Mutating a nanobody against the ribosomal silencing factor RsfS

Target, bacterial RsfS: MGPSESPGGKVVIDLDSLEKVRIIASTVRDKKAKDVTVLELKEISIITDYFVVCSGESTTQVRAIVDHIEERLRSQGFRPAGVEGYRNSQWILMDFGDVIVHVFEDETRKFYTIEKLWLDAPRIEI

Starting binder, a nanobody (VHH): QVQLQESGGGLVQAGGSLRLSCAASGNTSGVYSMGWYRQAPGKEREFVAAIEPAGITKYADSVKGRFTISRDNAKNTVYLQMNSLKPEDTAVYYCASNRNKYWGQGTQVTVSS

Predicted structure:
Amino acid sequence: MGPSESPGGKVVIDLDSLEKVRIIASTVRDKKAKDVTVLELKEISIITDYFVVCSGESTTQVRAIVDHIEERLRSQGFRPAGVEGYRNSQWILMDFGDVIVHVFEDETRKFYTIEKLWLDAPRIEI
Amino acid sequence: QVQLQESGGGLVQAGGSLRLSCAASGNTSGVYSMGWYRQAPGKEREFVAAIEPAGITKYADSVKGRFTISRDNAKNTVYLQMNSLKPEDTAVYYCASNRNKYWGQGTQVTVSS
């Protein structure tokens, strides 16, 4: 049985948070991002449901990763509510509401260790 | 196993300001997200603002530009600075943590015209 039908007989396919995460993870891997980590925050964050965290080896690669994410999600009808840190590209945050993406330059990620702020968050393999 | 204690509520005239505080105690090593909700008489509890450990914030549209949330991680305390208060801000304000797993008892804010 395929997707269940909604009332009224139409098939409703909705792009949920996990599907956005899946697209983002695939996108960053296409750009050779390192250490792609997905944190499930649904039970512990008031603000968002998932973090996607990854690294680039240079600020040029970090910008390329972020640009590719934006392009790929726009083709699916999603635009970020905000993008921070793009100018310097040592740590770029993309806010998609239910998913927040963190793209770090490699050494900046080692310094901040953002995953340690969320020790209780499940890590998801995607 | 986490207790949240609000303070700072009261009566204020429209256009005035109040600052709410919420201190977390108990097993605070597991406290991540903290925030504020409010409930006016006869209405559903609604989201006001939240802040995460690294400082990411979110606000309800009705309070953007007037309210500011902040936190002091060393004190396990979150603050809500409320400026340009309106009668429609009158409510019991509740502190919450970790996707609403923990709640405070609430503090009354009354804005008179």
């Amino acid at each position: 049985m395929g997707p269940s039908e909604s009332p009224g007989g139409k098939v409703v396919i909705d792009l949920d948070s996990l599907e956005k995460v899946r697209i983002i993870a695939s996108t960053v891997r296409d750009k050779k991002a390192k250490d792609v980590t997905v944190l499930e925050l649904k039970e512990i964050s008031i603000i968002t449901d998932y973090f996607v965290v990854c690294s680039g080896e240079s600020t040029t690669q970090v910008r390329a990763i972020v640009d590719h994410i934006e392009e790929r999600l726009r083709s699916q009808g999603f635009r970020p509510a905000g993008v921070e840190g793009y100018r310097n590209s040592q740590w770029i945050l993309m806010d998609f509401g239910d998913v927040i993406v963190h793209v770090f330059e490699d050494e900046t990620r080692k310094f901040y260790t953002i995953e340690k702020l969320w020790l209780d968050a499940p890590r998801i393999e995607i | 196993q986490v207790q949240l204690q609000e303070s700072g509520g009261g009566l204020v005239q429209a256009g005035g300001s109040l600052r709410l505080s919420c201190a977390a105690s108990g097993n605070t090593s597991g406290v991540y997200s903290m925030g504020w909700y409010r409930q006016a008489p006869g209405k559903e509890r609604e989201f006001v603002a939240a802040i995460e450990p690294a400082g990411i914030t979110k606000y309800a549209d009705s309070v953007k530009g007037r309210f500011t949330i902040s936190r002091d991680n060393a004190k396990n305390t979150v603050y809500l600075q409320m400026n340009s208060l309106k009668p429609e801000d009158t409510a019991v304000y509740y502190c919450a943590s970790n996707r609403n797993k923990y709640w405070g008892q609430g503090t009354q804010v009354t804005v008179s015209s």

The site centres on the target's loop from Leu41 to Asp49, which carries the hydrophobic Ile46 and Ile47, and on a neighbouring patch around Leu117, Trp118 and Asp120. The binder reaches it with all three CDR loops and framework residue Phe47. Residues are numbered sequentially along each chain, not by an antibody scheme. All structures and outcomes here are computed predictions, untested by experiment. Every mutation is in the binder, and each mutant is made from and compared with the parent, the leading design at that point.

1. Problem: If we change tyrosine 32 to alanine, does the binder hold the target any differently? Solution: Yes, it is predicted to lose hold. In CDR1, Tyr32 lies against the target's Ile44, Leu117, Trp118 and Asp120, and hydrogen-bonds to both the backbone and side chain of Asp120. The mutant cannot be placed reliably, but a methyl group presumably lacks the reach and polar tip for that job. The parent stays.

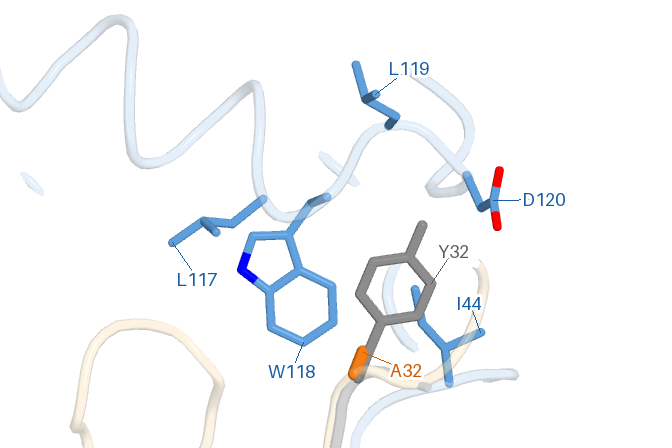
Tyrosine 32 to alanine beside the target's Ile44, Leu117, Trp118 and Asp120, with the old side chain gray, the new one orange and target residues blue. These views use one predicted model apiece and draw its polar contacts as dashes; the description keeps to bonds found in a majority of the models.

2. Problem: Is asparagine 98 to methionine worth making? Solution: Probably not; binding is predicted to fall sharply. This CDR3 residue only grazes the target's Glu43, Ile44 and Ile46, and the mutant has no dependable binding position. Such light contacts do not explain so large a loss, though a longer, nonpolar side chain may fit the loop poorly. Asn98 stays.

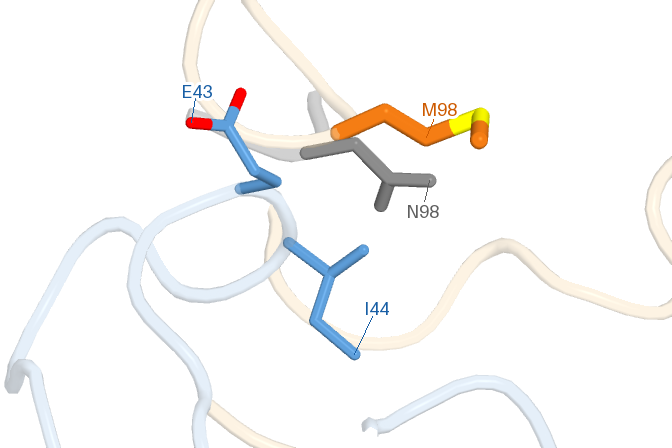
Asparagine 98 to methionine, laid onto the parent's pose near the target's Glu43 and Ile44.

3. Problem: Does a mutant with lysine 58 to arginine and arginine 99 to leucine bind better or worse than the parent? Solution: Much worse, by prediction. Lys58 in CDR2 rests on the target's Ile47. Arg99 in CDR3 runs along target residues Lys42 to Ser45, hydrogen-bonds to the backbone of Lys42, Ser45 and Thr48, and forms a salt bridge with Asp49. Leucine's side chain can make none of these polar bonds, but the mutant's placement is uncertain and neither mutation can be blamed alone. Both are dropped.

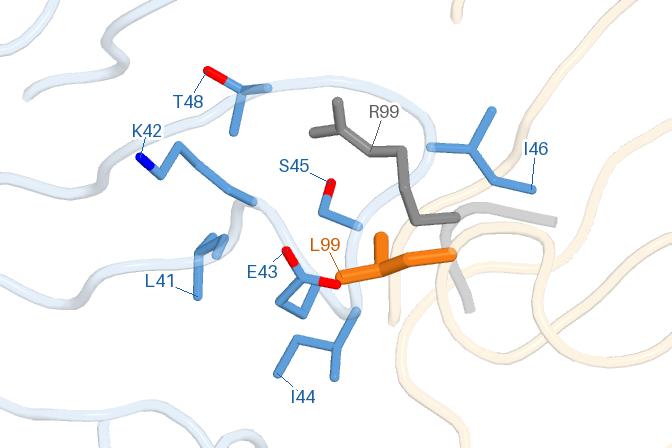
Arginine 99 to leucine, laid onto the parent's pose beside the target's Leu41 to Ile46 and Thr48.

4. Problem: Does tyrosine 32 to arginine sacrifice binding strength? Solution: No, predicted strength is about preserved. Arginine gives up tyrosine's contact with the target's Ile44, but lies against Trp118, hydrogen-bonds to the Leu117 backbone and forms a salt bridge with Asp120. The binder's Glu52 also gains a hydrogen bond to the target's Ile47 backbone. A long side chain with a flat, hydrogen-bonding end seems able to stand in for tyrosine. With no gain, Tyr32 stays.

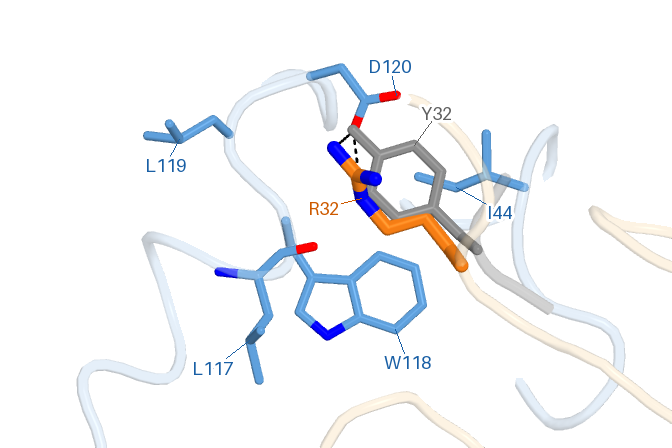
Tyrosine 32 to arginine among the target's Ile44, Leu117, Trp118 and Asp120.

5. Problem: Should we expect arginine 99 to aspartate to boost binding? Solution: No, expect little change. Arginine's backbone hydrogen bonds and its salt bridge to the target's Asp49 disappear, while aspartate pairs with the target's Lys10 and touches Glu43. The binder's Phe47 and Ala54 also gain contact with the target's Gly8 and Ile114, respectively. These new contacts may offset the loss, with either charge finding a partner. The parent keeps Arg99.

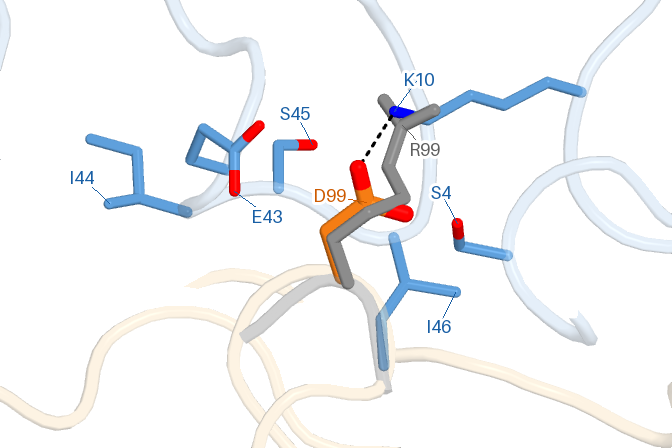
Arginine 99 to aspartate, with the parent laid onto the new pose, near the target's Lys10 and Glu43 to Ile46.

6. Problem: Would a mutant with tyrosine 32 to lysine and glutamate 52 to glutamine lose grip on the target? Solution: Yes, its modelled grip loosens greatly. Glu52 in CDR2 hydrogen-bonds to the target's Ser45 and lies against Ile47 and Trp118. Glutamine keeps its shape but not its charge, and lysine lacks the flat end shared by tyrosine and arginine. No trustworthy complex emerges, and either mutation or both could be responsible. Neither is kept.

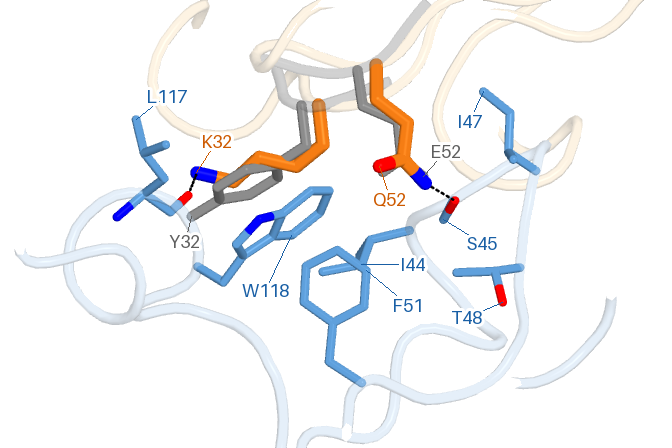
Tyrosine 32 to lysine and glutamate 52 to glutamine, with the target's Ile44, Ser45, Ile47, Leu117 and Trp118.

7. Problem: With tyrosine 32 to leucine and arginine 99 to lysine, does the binder hold on any differently? Solution: Yes, its predicted hold weakens. Leucine cannot reproduce tyrosine's hydrogen bonds to the target's Asp120, and lysine keeps arginine's charge but has less capacity to bond to the target's backbone. The new contacts cannot be modelled reliably, and the two effects cannot be separated. The parent stays.

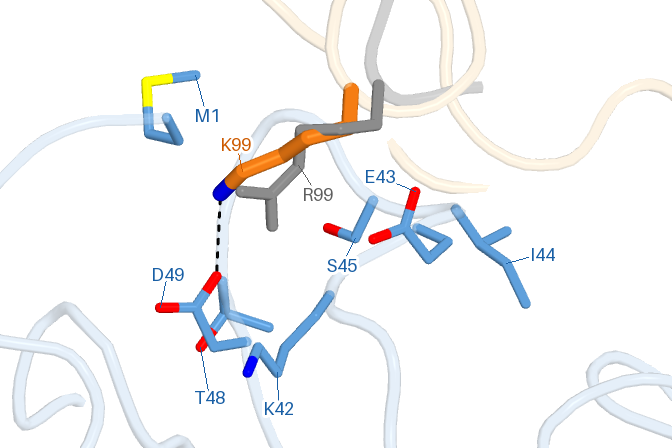
Arginine 99 to lysine near the target's Lys42 to Ser45, Thr48 and Asp49.

8. Problem: Is glycine 30 to alanine worth making? Solution: Not for binding; no real change is expected. This CDR1 position only brushes the target's Asp120 before and after, so the added methyl apparently finds little to touch or disturb. Gly30 stays.

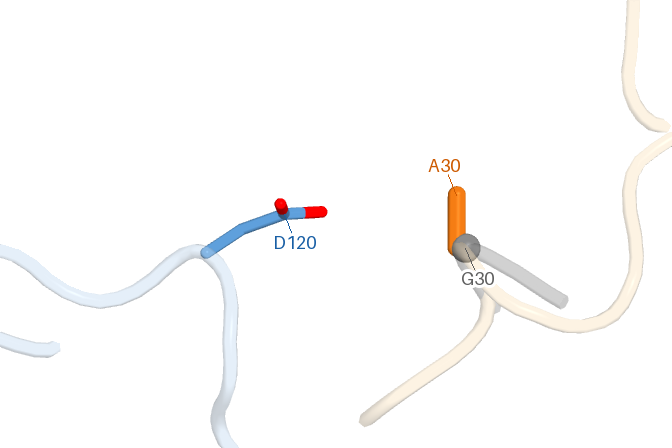
Glycine 30 to alanine near the target's Asp120.

9. Problem: Does isoleucine 51 to threonine bind better or worse than the parent? Solution: Better; predicted binding improves. In CDR2, Ile51 hardly reaches the target's Ile47, and threonine makes no lasting contact at all. The neighbouring Glu52, however, now nestles against the target's Ser45 and hydrogen-bonds to the backbone of Ile46 and Ile47. The benefit is probably indirect, with the smaller, polar residue letting CDR2 settle differently. This mutant becomes the parent.

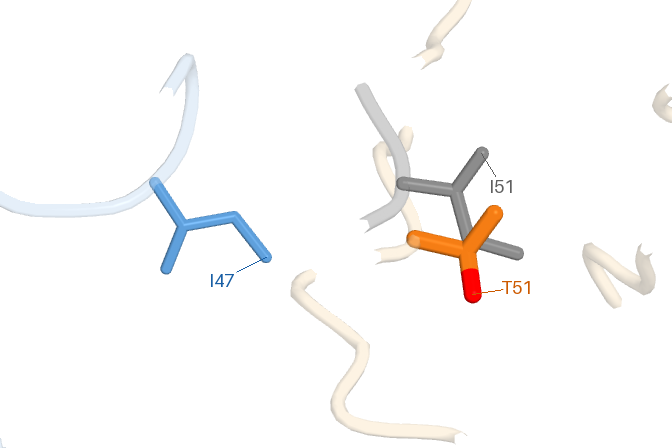
Isoleucine 51 to threonine near the target's Ile47.

10. Problem: Do proline 53 to leucine and alanine 54 to isoleucine together sacrifice binding strength? Solution: No, predicted strength improves. In CDR2, Leu53 covers the target's Leu117 and Trp118, as proline does. Ala54 only skims the target's Trp91 and Leu117, whereas Ile54 presses against Trp91, Ile114 and Trp118. Elsewhere, the binder's Ser33 gains a hydrogen bond to the Ile44 backbone, its Ile56 reaches Ile100, and its Lys58 pairs with Asp95. Its Tyr32 loses contact with Leu117, and its Glu52 loses the close fit against Ser45 and the bond to Ile46. Fuller coverage of a hydrophobic patch plausibly explains the gain, though neither mutation is tested alone. Both pass into the new parent.

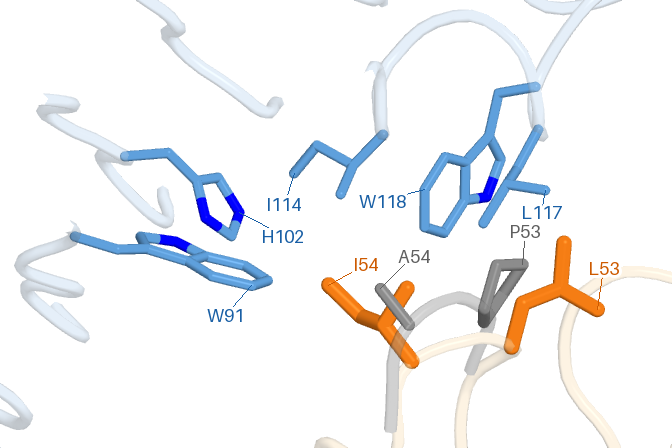
Proline 53 to leucine and alanine 54 to isoleucine beside the target's Trp91, His102, Ile114, Leu117 and Trp118.

11. Problem: Should we expect glutamate 52 to leucine to boost binding? Solution: No, expect a steep decline. Glu52 touches the target's Ile47 and Trp118, which might seem to invite leucine, but it also hydrogen-bonds to Ser45. The mutant finds no reliable placement, suggesting that this position needs a polar or charged group despite its hydrophobic neighbours. The parent stays.

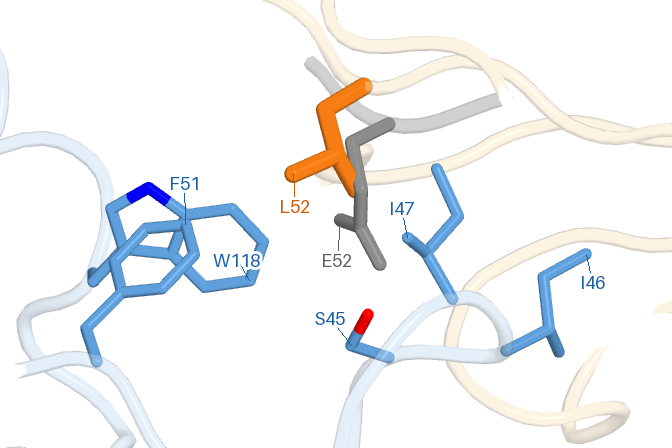
Glutamate 52 to leucine beside the target's Ser45, Ile46, Ile47, Phe51 and Trp118.

12. Problem: Would asparagine 98 to glutamine cost the binder grip? Solution: Yes, its grip is predicted to loosen. Both side chains rest against the target's Ile44. The binder's Ser33 loses its hydrogen bond to the Ile44 backbone, although its Tyr32 regains contact with Leu117 and its Ile56 and Lys58 gain contacts with Ile47. This mixed exchange does not clearly explain the drop. Since methionine also fares poorly, extra length may be the difficulty. Asn98 stays.

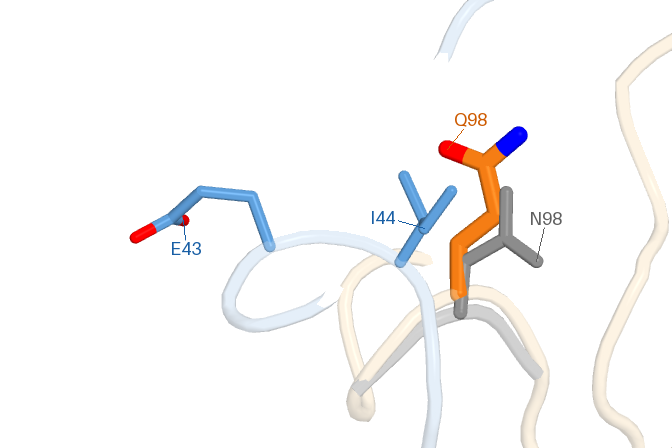
Asparagine 98 to glutamine beside the target's Glu43 and Ile44.

13. Problem: If we change glutamate 52 to aspartate, does the binder hold on any differently? Solution: Yes, it is predicted to hold better. Aspartate still touches the target's Ile47 but gives up the Ser45 hydrogen bond and the Trp118 contact, so neither appears essential at this position. The binder's Ile56 gains contact with Ile47 as its Ala50 loses it. The contacts do not readily explain the gain; perhaps a shorter acid fits more easily while keeping the charge. This mutant becomes the parent.

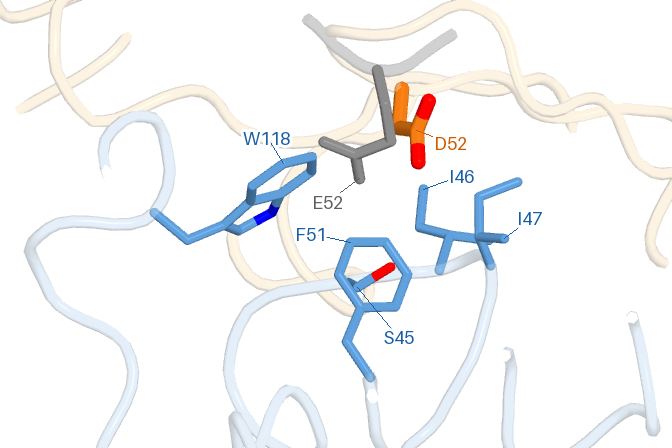
Glutamate 52 to aspartate beside the target's Ser45, Ile46, Ile47, Phe51 and Trp118.

14. Problem: Are threonine 28 to isoleucine and threonine 57 to valine worth making together? Solution: Not for binding; little change is expected. Position 28 in CDR1 stays clear of the target, and position 57 in CDR2 loses its faint touch on the target's Ile47. The binder's Ile54 reaches Phe51 and its Lys58 bonds to the Ile47 backbone, while its Arg99 leaves Ile44. Hydrophobic groups that miss the target seem to add little. Neither is kept.

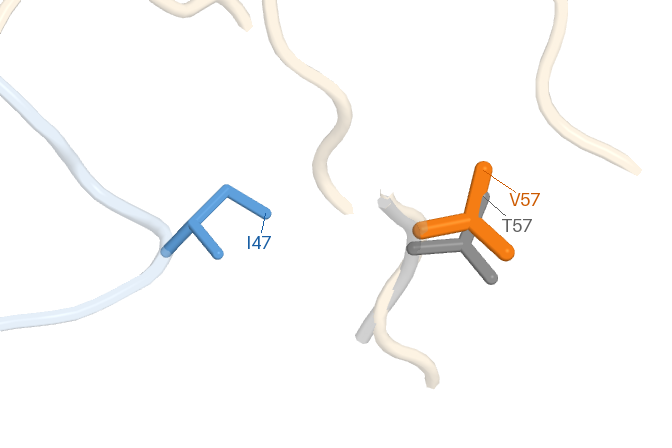
Threonine 57 to valine near the target's Ile47.

15. Problem: Does threonine 57 to valine alone bind better or worse than the parent? Solution: Neither; the prediction is about the same. Both residues just brush the target's Ile47, so exchanging a hydroxyl for a methyl probably matters little at this fringe. Thr57 stays.

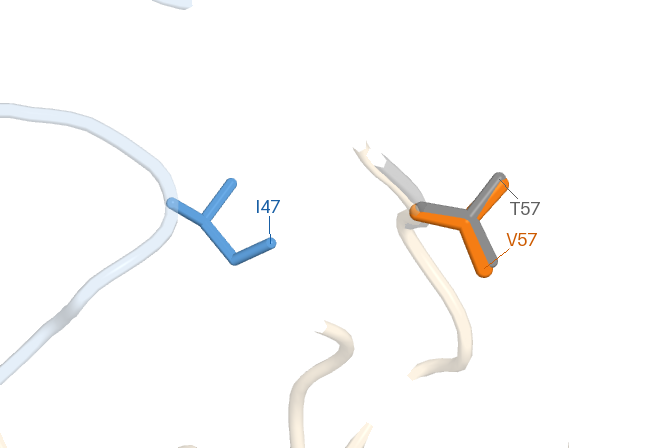
Threonine 57 to valine as a single mutation, with the target's Ile47.

16. Problem: Does aspartate 52 to isoleucine sacrifice binding strength? Solution: Yes, a great deal of predicted strength is lost. Asp52 lies against the target's Ile47, but with isoleucine the binder cannot be positioned with confidence. As with leucine, the likely cause is replacing a charged, polar group with a hydrophobic one. Asp52 stays.

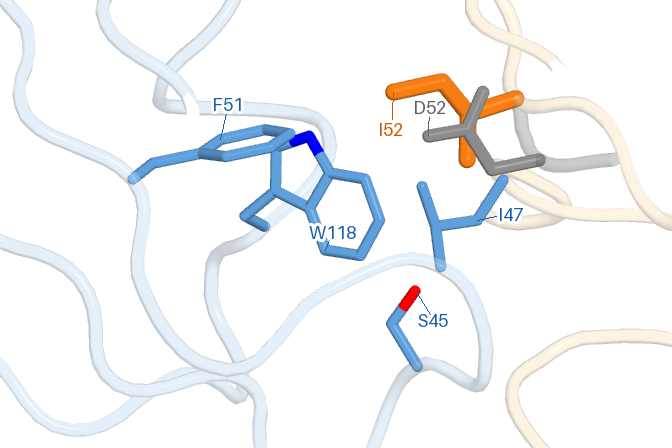
Aspartate 52 to isoleucine beside the target's Ser45, Ile47, Phe51 and Trp118.

The best design overall is mutant 13, which carries isoleucine 51 to threonine, glutamate 52 to aspartate, proline 53 to leucine and alanine 54 to isoleucine. It is predicted to bind far better than the starting binder, with moderate confidence in the modelled interface.

Final binder: QVQLQESGGGLVQAGGSLRLSCAASGNTSGVYSMGWYRQAPGKEREFVAATDLIGITKYADSVKGRFTISRDNAKNTVYLQMNSLKPEDTAVYYCASNRNKYWGQGTQVTVSS

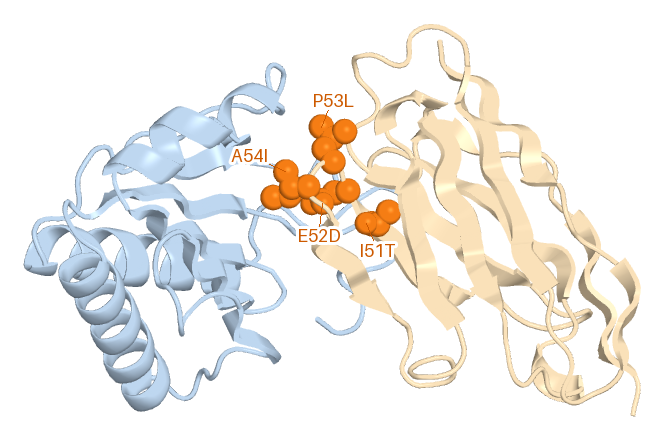
The whole final complex, with the target pale blue, the binder pale orange and the side chains that differ from the start as orange spheres.

For this target, the predictions favor hydrophobic cover paired with well-placed polar groups. In CDR2, they favor the pair Leu53 and Ile54 over the target's Ile114, Leu117 and Trp118, supported by threonine at binder position 51 and an acid at 52, preferably aspartate. The binder's Ile56 meets the target's Ile47, Phe51, Leu93 and Ile100, while its Phe47 and Ala50 cover Ile46 and its Ser33 bonds to the backbone of Ile44 and Ile46, though none of these four is varied.

Binder position 32 appears to need a long, flat-ended side chain that can bond to the target's Asp120, either tyrosine or arginine. Position 98 favors the short asparagine against the target's Ile44. Arg99 ties into the target's loop backbone and Asp49 despite lying near the like-charged Lys10, and aspartate does about as well in the starting binder by pairing with that lysine. The predictions argue against hydrophobic residues at binder position 52, alanine at 32 and longer side chains at 98, and show no gain from the changes tried at peripheral positions 28, 30 and 57.